# Editing a minibinder against an Enterococcus innesii glycosyltransferase

The target is a glycosyltransferase family 2 protein from Enterococcus innesii, possibly just one domain of it.

Target sequence: MNKIAIVVLNYENYWDTIECLISLLEQKECNIEIIVIDNGSKNESIDYLKEFSDYPNITIISSPENLGFSQGNNIGIHYAIETLKIKKVFVLNNDTIIDDEFFFES

Starting binder: QSDPAVTVAAYGPDGRLLQTRQLPRRDGDDDDALVDAVLDELLDALERYEPTILAVLRSRRSARRSAKRLLRESFRLFREAPDAAAQ

Predicted complex (target, then binder):
Amino acid sequence: MNKIAIVVLNYENYWDTIECLISLLEQKECNIEIIVIDNGSKNESIDYLKEFSDYPNITIISSPENLGFSQGNNIGIHYAIETLKIKKVFVLNNDTIIDDEFFFES
Amino acid sequence: QSDPAVTVAAYGPDGRLLQTRQLPRRDGDDDDALVDAVLDELLDALERYEPTILAVLRSRRSARRSAKRLLRESFRLFREAPDAAAQ
């Protein structure tokens, strides 16, 4: 199985996240698992994002608080690798600049 | 805000950063030129490494008109990445 996991971090800007999800769902040639991390949003993000739980290839994971960019994405990355056993992970985030501390693994 | 417009980063299976590039929007560049530059950096990273994790991150303000193309093409390149051992 040649699945790829796509990790998308959401913090309050849920319309950007939804636009991204719709674009990903239009890609019909791929075996993809989409993992959306709501990183402790205080607005209506989770209400809108959970509507995507009806898709069999989309997983929504909520953090009770904002863990920052790196730790938030690590939730999705660990889920993809450790739970779904997927070998390739593609990370998308419209609002953040990556630094050296991206992906703090054990 | 014009910097950085897009970041490309590749990570190995242990999560160690293998390569990162930050591509700013330059005065006069349109979204397609920025996307083409990102795709060139992505191809370079994929040819050098067998990354487990690839991050392609776009500023909300940059590459907006070409965001769908950026996502589709970068994902396709990552999925189709050449086997460096076979070359």
């Amino acid at each position: 199985m040649n699945k790829i996991a796509i990790v998308v971090l959401n913090y309050e800007n849920y319309w950007d996240t939804i636009e991204c999800l719709i674009s990903l769902l239009e890609q019909k040639e791929c075996n993809i698992e989409i993992i959306v991390i709501d990183n402790g949003s205080k607005n209506e993000s989770i209400d809108y994002l959970k509507e995507f739980s009806d898709y069999p290839n989309i997983t929504i994971i909520s953090s009770p608080e904002n863990l920052g960019f790196s730790q938030g994405n690590n939730i999705g990355i660990h889920y993809a690798i450790e739970t779904l056993k997927i070998k390739k992970v593609f990370v998308l985030n419209n609002d953040t600049i990556i630094d050296d501390e991206f992906f703090f693994e054990s | 805000q014009s910097d950085p417009a897009v970041t490309v980063a590749a990570y190995g299976p242990d999560g160690r950063l293998l390569q990162t590039r930050q591509l700013p929007r330059r005065d006069g560049d349109d979204d397609d030129a920025l996307v083409d530059a990102v795709l060139d950096e992505l191809l370079d990273a994929l040819e050098r490494y067998e990354p487990t994790i690839l991050a392609v991150l776009r500023s909300r303000r940059s590459a907006r008109r070409s965001a769908k193309r950026l996502l589709r093409e970068s994902f396709r390149l990552f999925r189709e990445a050449p086997d460096a051992a076979a070359q």

All structures and binding effects described here come from prediction, not laboratory measurement.

## A55P and L57E

The predicted verdict on A55P with L57E is sharply reduced affinity. Both sit in the binder's third strand, which pairs with the target's backbone. Ala55 only grazes the target, while Leu57 rests against its Phe69, Asn93 and Ile98. The edited binder has no reliable placement. Proline removes a backbone NH and glutamate brings charge to a largely hydrophobic patch, so either could be responsible.

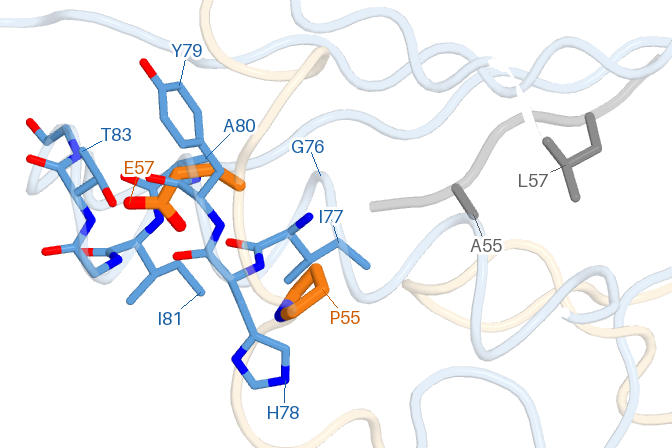
L57E and A55P overlaid on the earlier pose near target Ile77, His78 and Ile81, with old side chains gray, new ones orange and target residues blue. Throughout, dashed lines are the polar contacts of just the one model drawn; the text counts only contacts that most of the models share.

## R79A and D83E

With R79A and D83E applied, predicted binding is enhanced. In the binder's second helix, Arg79 lay against target Ile4; Ala79 meets Met1 and makes a backbone hydrogen bond with Lys88. In the following loop, Asp83 had no stable partner, whereas the longer Glu83 hydrogen-bonds to target Asn2 and lies along Lys87 and Lys88, plausibly a good setting for an acid. The pose shifts, and the credit cannot be divided. Both edits enter the baseline.

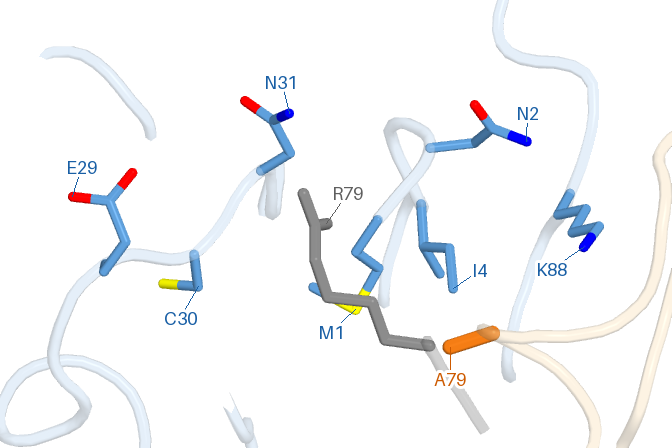
R79A beside target Met1, Asn2, Ile4 and Lys88.

## V56Y and L71Y

Carrying V56Y and L71Y, the binder is expected to bind far worse than the baseline. Its strand residue Val56 and helix residue Leu71 both lean on target Phe90, with Val56 also pairing with the backbone of Val91. Two tyrosines may overcrowd this shared spot, and no convincing complex emerges.

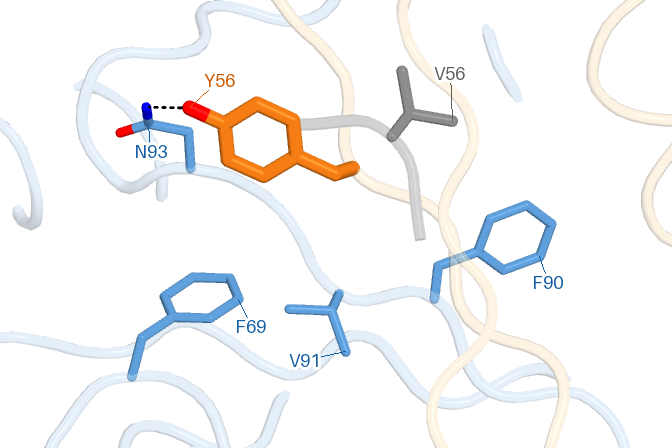
V56Y with target Phe69, Phe90, Val91 and Asn93.

## A84P

For A84P, predicted binding improves greatly. In the binder's final loop, Ala84 brushes target Lys87, and Pro84 brushes Lys87 and Lys88. Such light contact does not explain the gain, though proline may stiffen the loop beside Glu83. The edit joins the baseline.

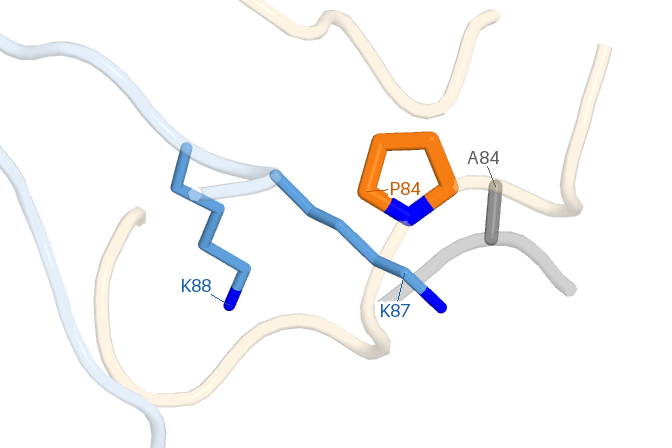
A84P near target Lys87 and Lys88.

## L54Y and R76L

Together, L54Y and R76L greatly decrease the binder's modelled affinity. Its Leu54 pairs with the backbone of target Val89 and Val91 and touches Phe90, while Arg76, on the second helix, only skims Glu101, Phe102 and Phe104. The design finds no dependable pose. Crowding at the central position 54 is my suspicion, but the edits are not separated.

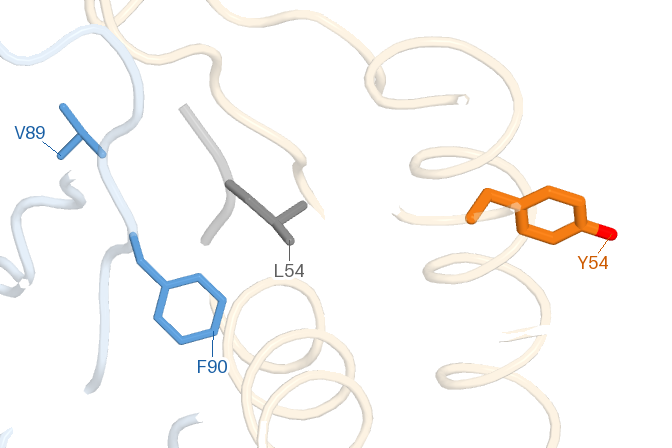
L54Y overlaid on the earlier pose beside target Val89 and Phe90.

## T52A

T52A comes out as roughly neutral for predicted affinity. Alanine gives up the binder threonine's contact with target Ile81 but keeps the backbone hydrogen bond to Val89, which may be what matters most here. The baseline retains Thr52.

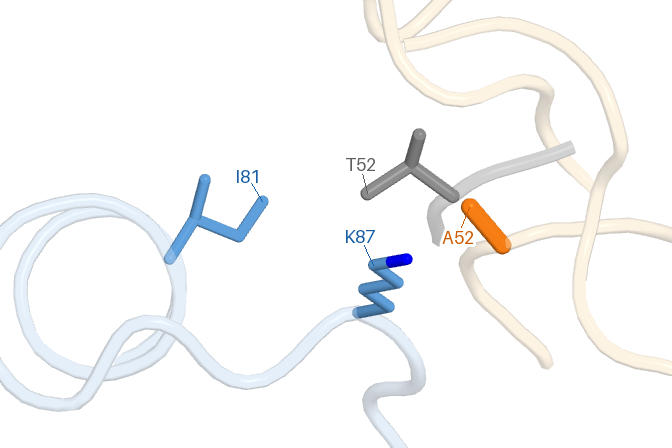
T52A near target Ile81 and Lys87.

## A55F

With A55F in place, computed binding is much reduced. Binder Ala55 sits against target Val91, and phenylalanine keeps that contact while reaching Phe103. However, the pose shifts: binder Thr52 leaves Ile81, Leu57 leaves Val91, and Arg58 loses its hydrogen bond to Asn93. Despite new contacts elsewhere, the ring appears to unsettle the strand.

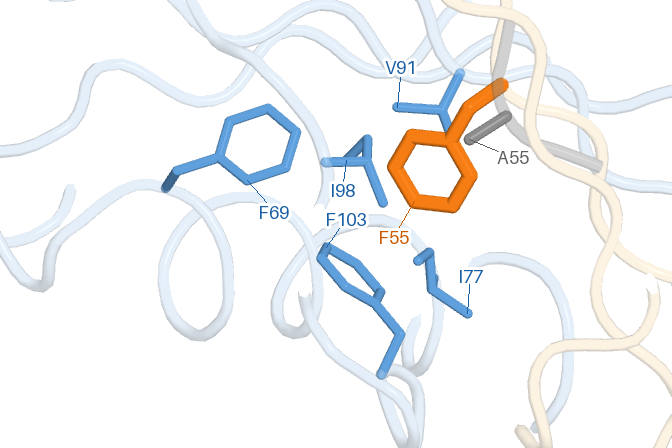
A55F among target Phe69, Ile77, Val91, Ile98 and Phe103.

## A79M

Carrying A79M, the design is predicted to bind far worse than the baseline. Methionine keeps the backbone bond to target Lys88 but trades Met1 for Ile4, the partner Arg79 once had. The binder moves, and its strand loses contacts with target Ile77, Ile81 and Val91 while gaining others. A long side chain here may keep the helix from seating well.

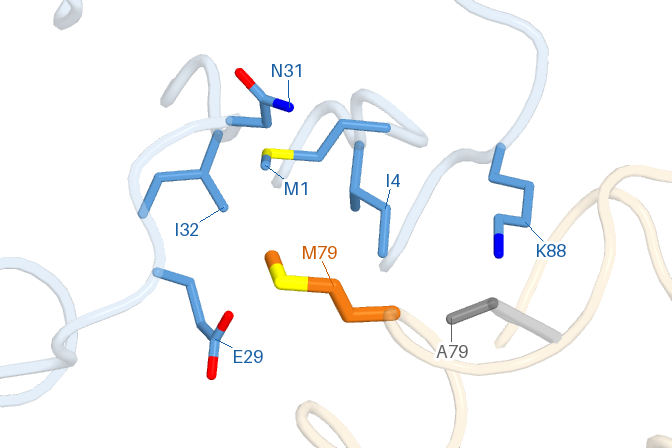
A79M with target Met1, Ile4, Ile32 and Lys88.

## F78W and E83A

When F78W and E83A are combined, modelled binding worsens greatly. Binder Phe78, in the second helix, lies across target Lys88, Val89 and Phe90. Tryptophan keeps these and adds Ile4, but loses the backbone bond to Lys88. Ala83 gives up Glu83's hold on Asn2 and both lysines, and the pose shifts. Either loss could outweigh the extra ring surface.

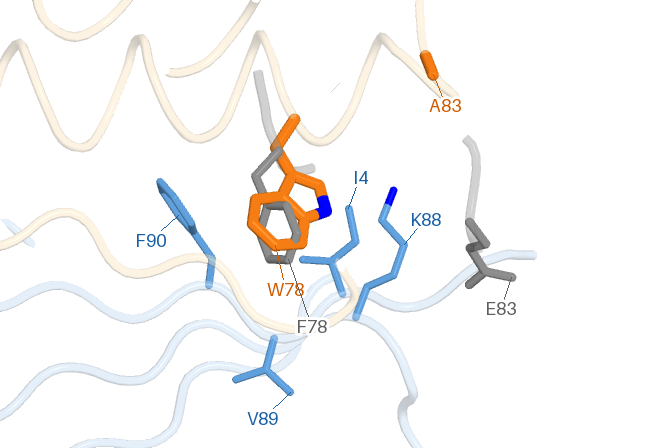
F78W and E83A, with the old binder overlaid on the new pose, near target Ile4, Lys88, Val89 and Phe90.

## L71A and A79G

The L71A and A79G pair sharply lowers predicted affinity. Binder Leu71 was nestled against target Phe90, Thr96 and Phe102, and Ala79 against Met1. No trustworthy pose remains. Both edits strip away nonpolar surface, and glycine may also loosen the helix.

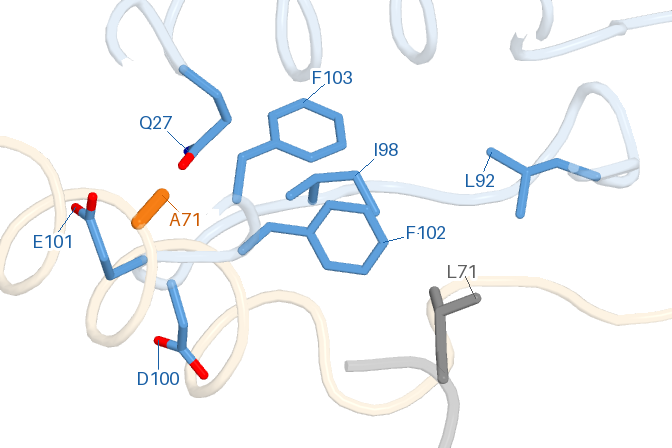
L71A overlaid on the earlier pose near target Leu92, Ile98, Phe102 and Phe103.

## L71N

The prediction for L71N is a large loss of affinity, with no settled complex. Asparagine is close to leucine in size, but its amide would face the rings of target Phe90 and Phe102. This single edit suggests that binder position 71 needs hydrophobic character.

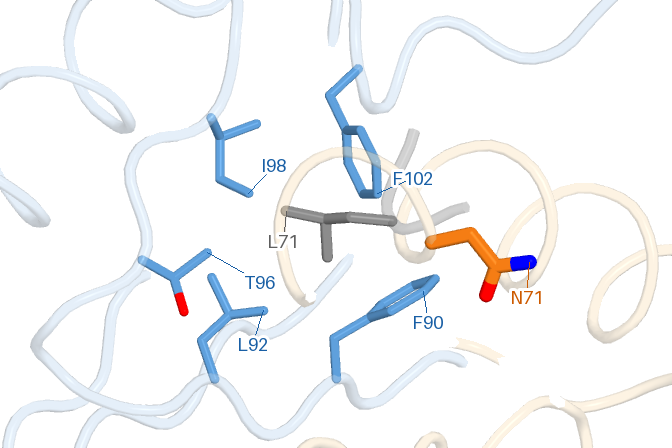
L71N among target Phe90, Leu92, Thr96, Ile98 and Phe102.

## A55L and E83N

With A55L and E83N applied, binding is expected to be much weaker. Binder Leu55 still touches target Val91, but nearby Leu57 loses Val91 and Leu92, echoing the disturbance from Phe55. The shorter, neutral Asn83 stays beside target Asn2 and Lys87 but loses the hydrogen bond and the Lys88 contact. Both edits may contribute.

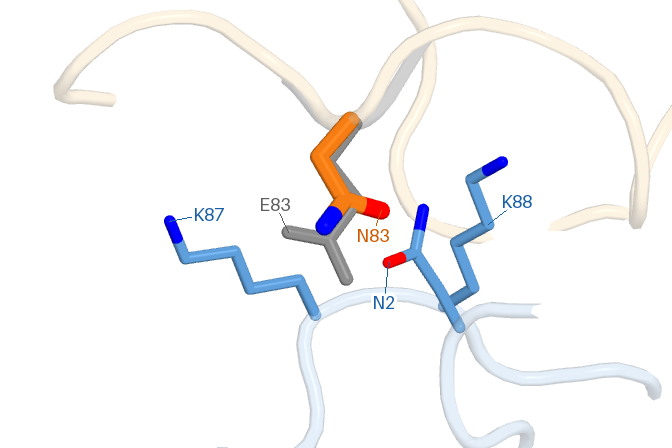
E83N beside target Asn2, Lys87 and Lys88.

## F78E

Carrying F78E, the binder falls far below the baseline in predicted binding and cannot be placed reliably. Target Lys88 might seem to invite an acid, but binder Phe78 also covers Val89 and Phe90. That nonpolar cover is probably worth more than a possible salt bridge.

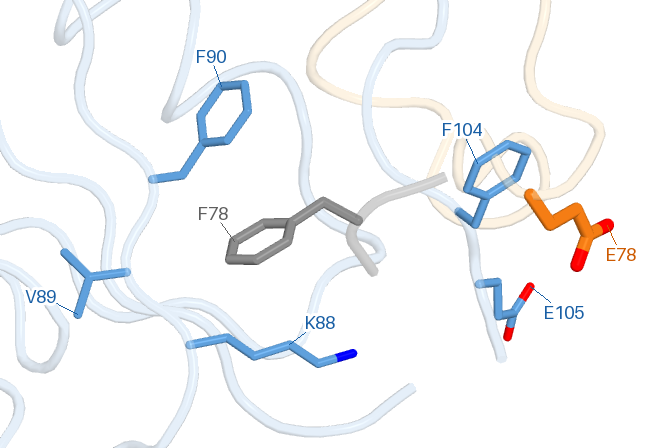
F78E overlaid on the earlier pose near target Lys88, Val89 and Phe90.

## R26Y and F75I

For R26Y with F75I, predicted binding improves. Binder position 26 lies in a loop and has no lasting target contact before or after. In the second helix, Phe75 touched target Ile4, Phe90, Phe102 and Phe103; the smaller Ile75 keeps Phe90 and turns to Ile6, Gln27 and Cys30. As the pose shifts, binder Leu71 gains Leu24, Arg72 trades Phe102 for a backbone hydrogen bond with Gln27, and Thr52 leaves Ile81. This reseating points to F75I, although an indirect effect of R26Y remains possible. Both enter the baseline.

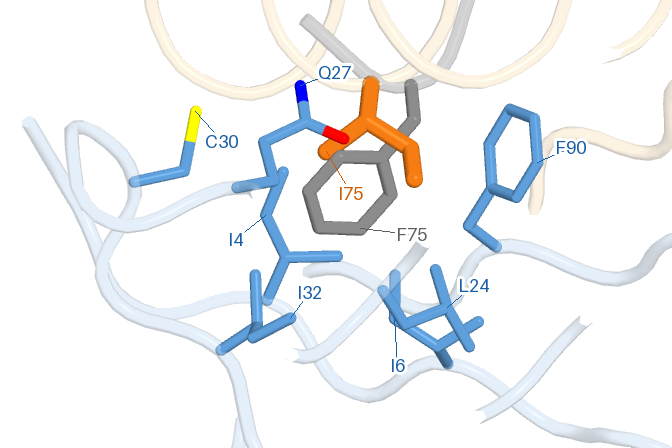
F75I, with the old binder overlaid on the new pose, among target Ile6, Leu24, Gln27, Cys30 and Phe90.

## V56Y

On its own, V56Y greatly decreases computed affinity. Binder Val56 had touched target Phe90 and paired with Val91, and now no credible pose appears. This tyrosine is damaging even without L71Y, presumably because it is too bulky for the space beside Phe90.

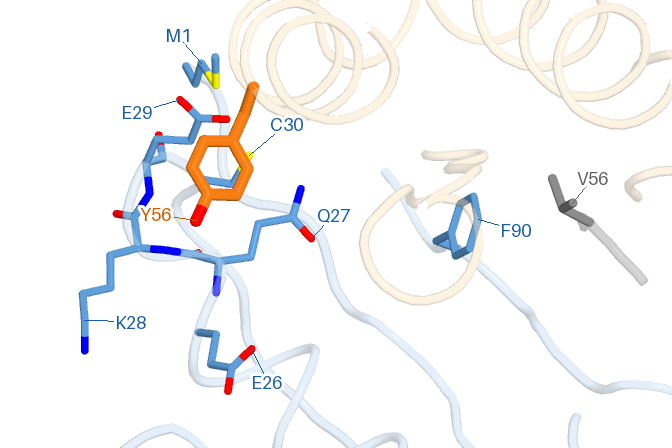
V56Y overlaid on the earlier pose with target Glu26, Gln27, Cys30 and Phe90.

## A55E

A55E is rated as strongly affinity-reducing in the prediction, with no well-defined complex. It puts a longer, charged side chain where the binder's methyl group met target Val91. Since phenylalanine also fares poorly here, size may matter as well as charge.

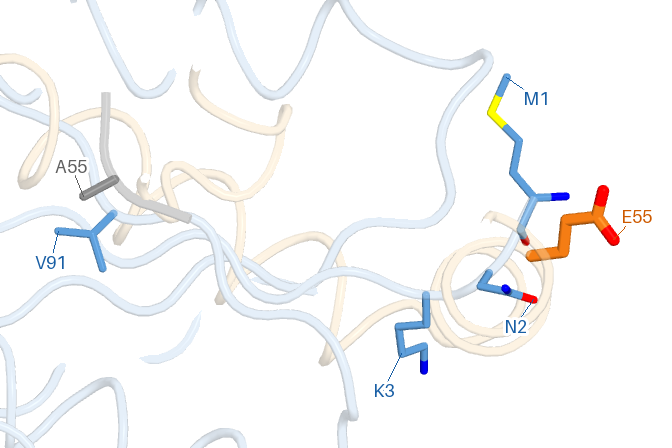
A55E overlaid on the earlier pose with target Met1, Asn2, Lys3 and Val91.

## T52A and A55E

With T52A and A55E together, predicted binding drops steeply. The binder strand, previously held at these positions by target Val89 and Val91, no longer has a reliable placement. A55E alone does the same, so this says little about T52A.

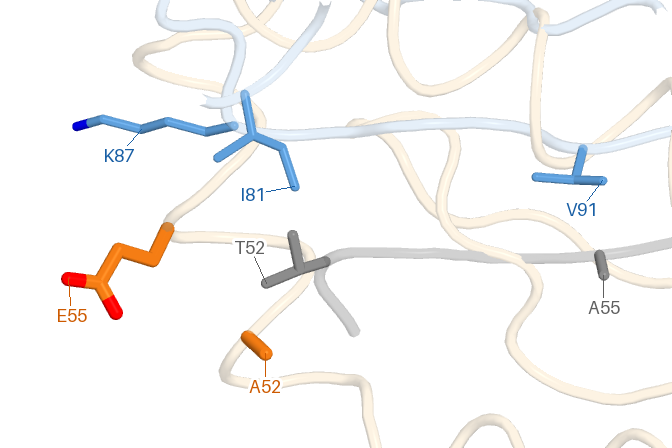
T52A and A55E overlaid on the earlier pose near target Ile81, Lys87 and Val91.

## T52A on the current baseline

Carrying T52A alone, the binder is now predicted to bind worse than the baseline. The backbone bond to target Val89 survives and binder Ala81 gains one to Asn2, but Ile53 loses Ile77, Leu57 loses Leu92, and Arg72 loses its bond to Gln27. Threonine favors strand geometry, which may matter more in this pose than when the same edit was neutral.

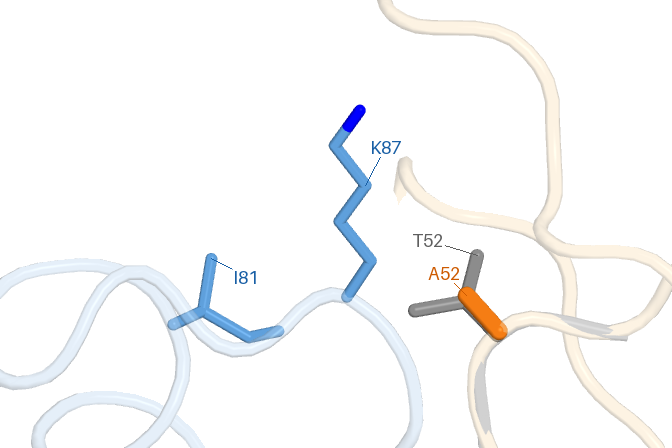
T52A beside target Ile81 and Lys87.

## A55E and L71V

For A55E with L71V, modelled binding worsens greatly and the pose becomes uncertain. Valine shortens the binder side chain that reached target Leu24 and Phe90, but glutamate beside Val91 is already enough to account for the result.

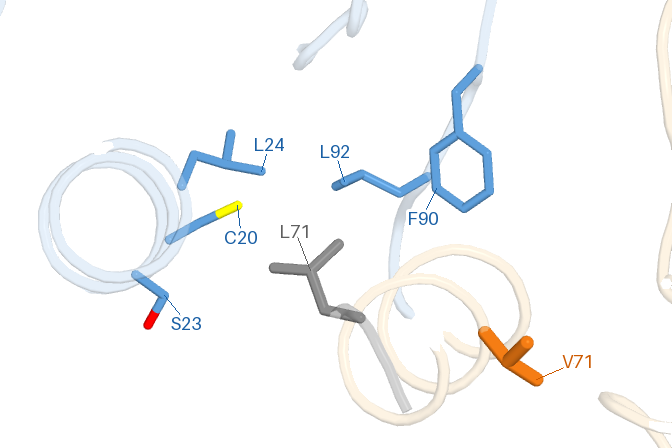
L71V overlaid on the earlier pose near target Cys20, Ser23, Leu24, Phe90 and Leu92.

## The final design

The best design carries R26Y, F75I, R79A, D83E and A84P. It is predicted to bind far better than the starting binder, with a confidently modelled interface.

Final binder: QSDPAVTVAAYGPDGRLLQTRQLPRYDGDDDDALVDAVLDELLDALERYEPTILAVLRSRRSARRSAKRLLRESIRLFAEAPEPAAQ

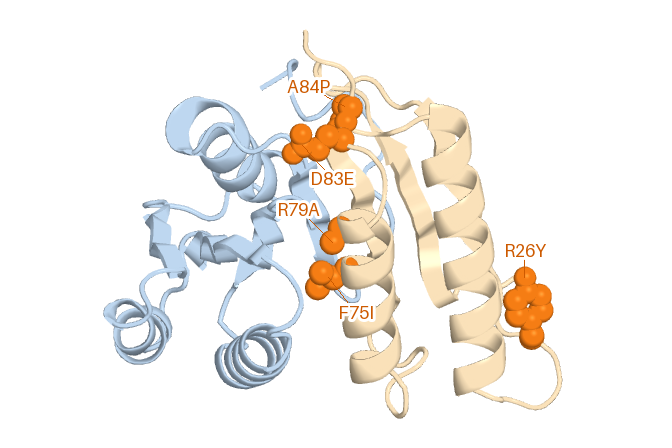
The final complex, with the target pale blue, the binder pale orange and side chains that differ from the start as orange spheres.

## What the target wants

The predictions favor a binder strand that pairs, through positions 52, 54 and 56, with the backbone of target Val89 and Val91. Threonine is the safer choice at 52, and 55 prefers alanine. Moderate aliphatic side chains at 53, 54, 56 and 57 cover target Phe69, Ile77 and Phe90 through Leu92.

Alongside, they favor a helix that closes over target Phe90 with leucine at 71, isoleucine at 75 and phenylalanine at 78, followed by a small alanine at 79. Binder Lys68 and Arg60 add salt bridges to target Glu26 and Asp95, though neither is tested by an edit. In the final loop, proline at 84 is favored, as is glutamate at 83 beside target Asn2, Lys87 and Lys88. Support for Ile75 and Glu83 comes only from combined edits.

The things to avoid, by these predictions, are bulk at binder positions 55, 56 and 79, acids at 55 and 78, and a polar side chain at 71.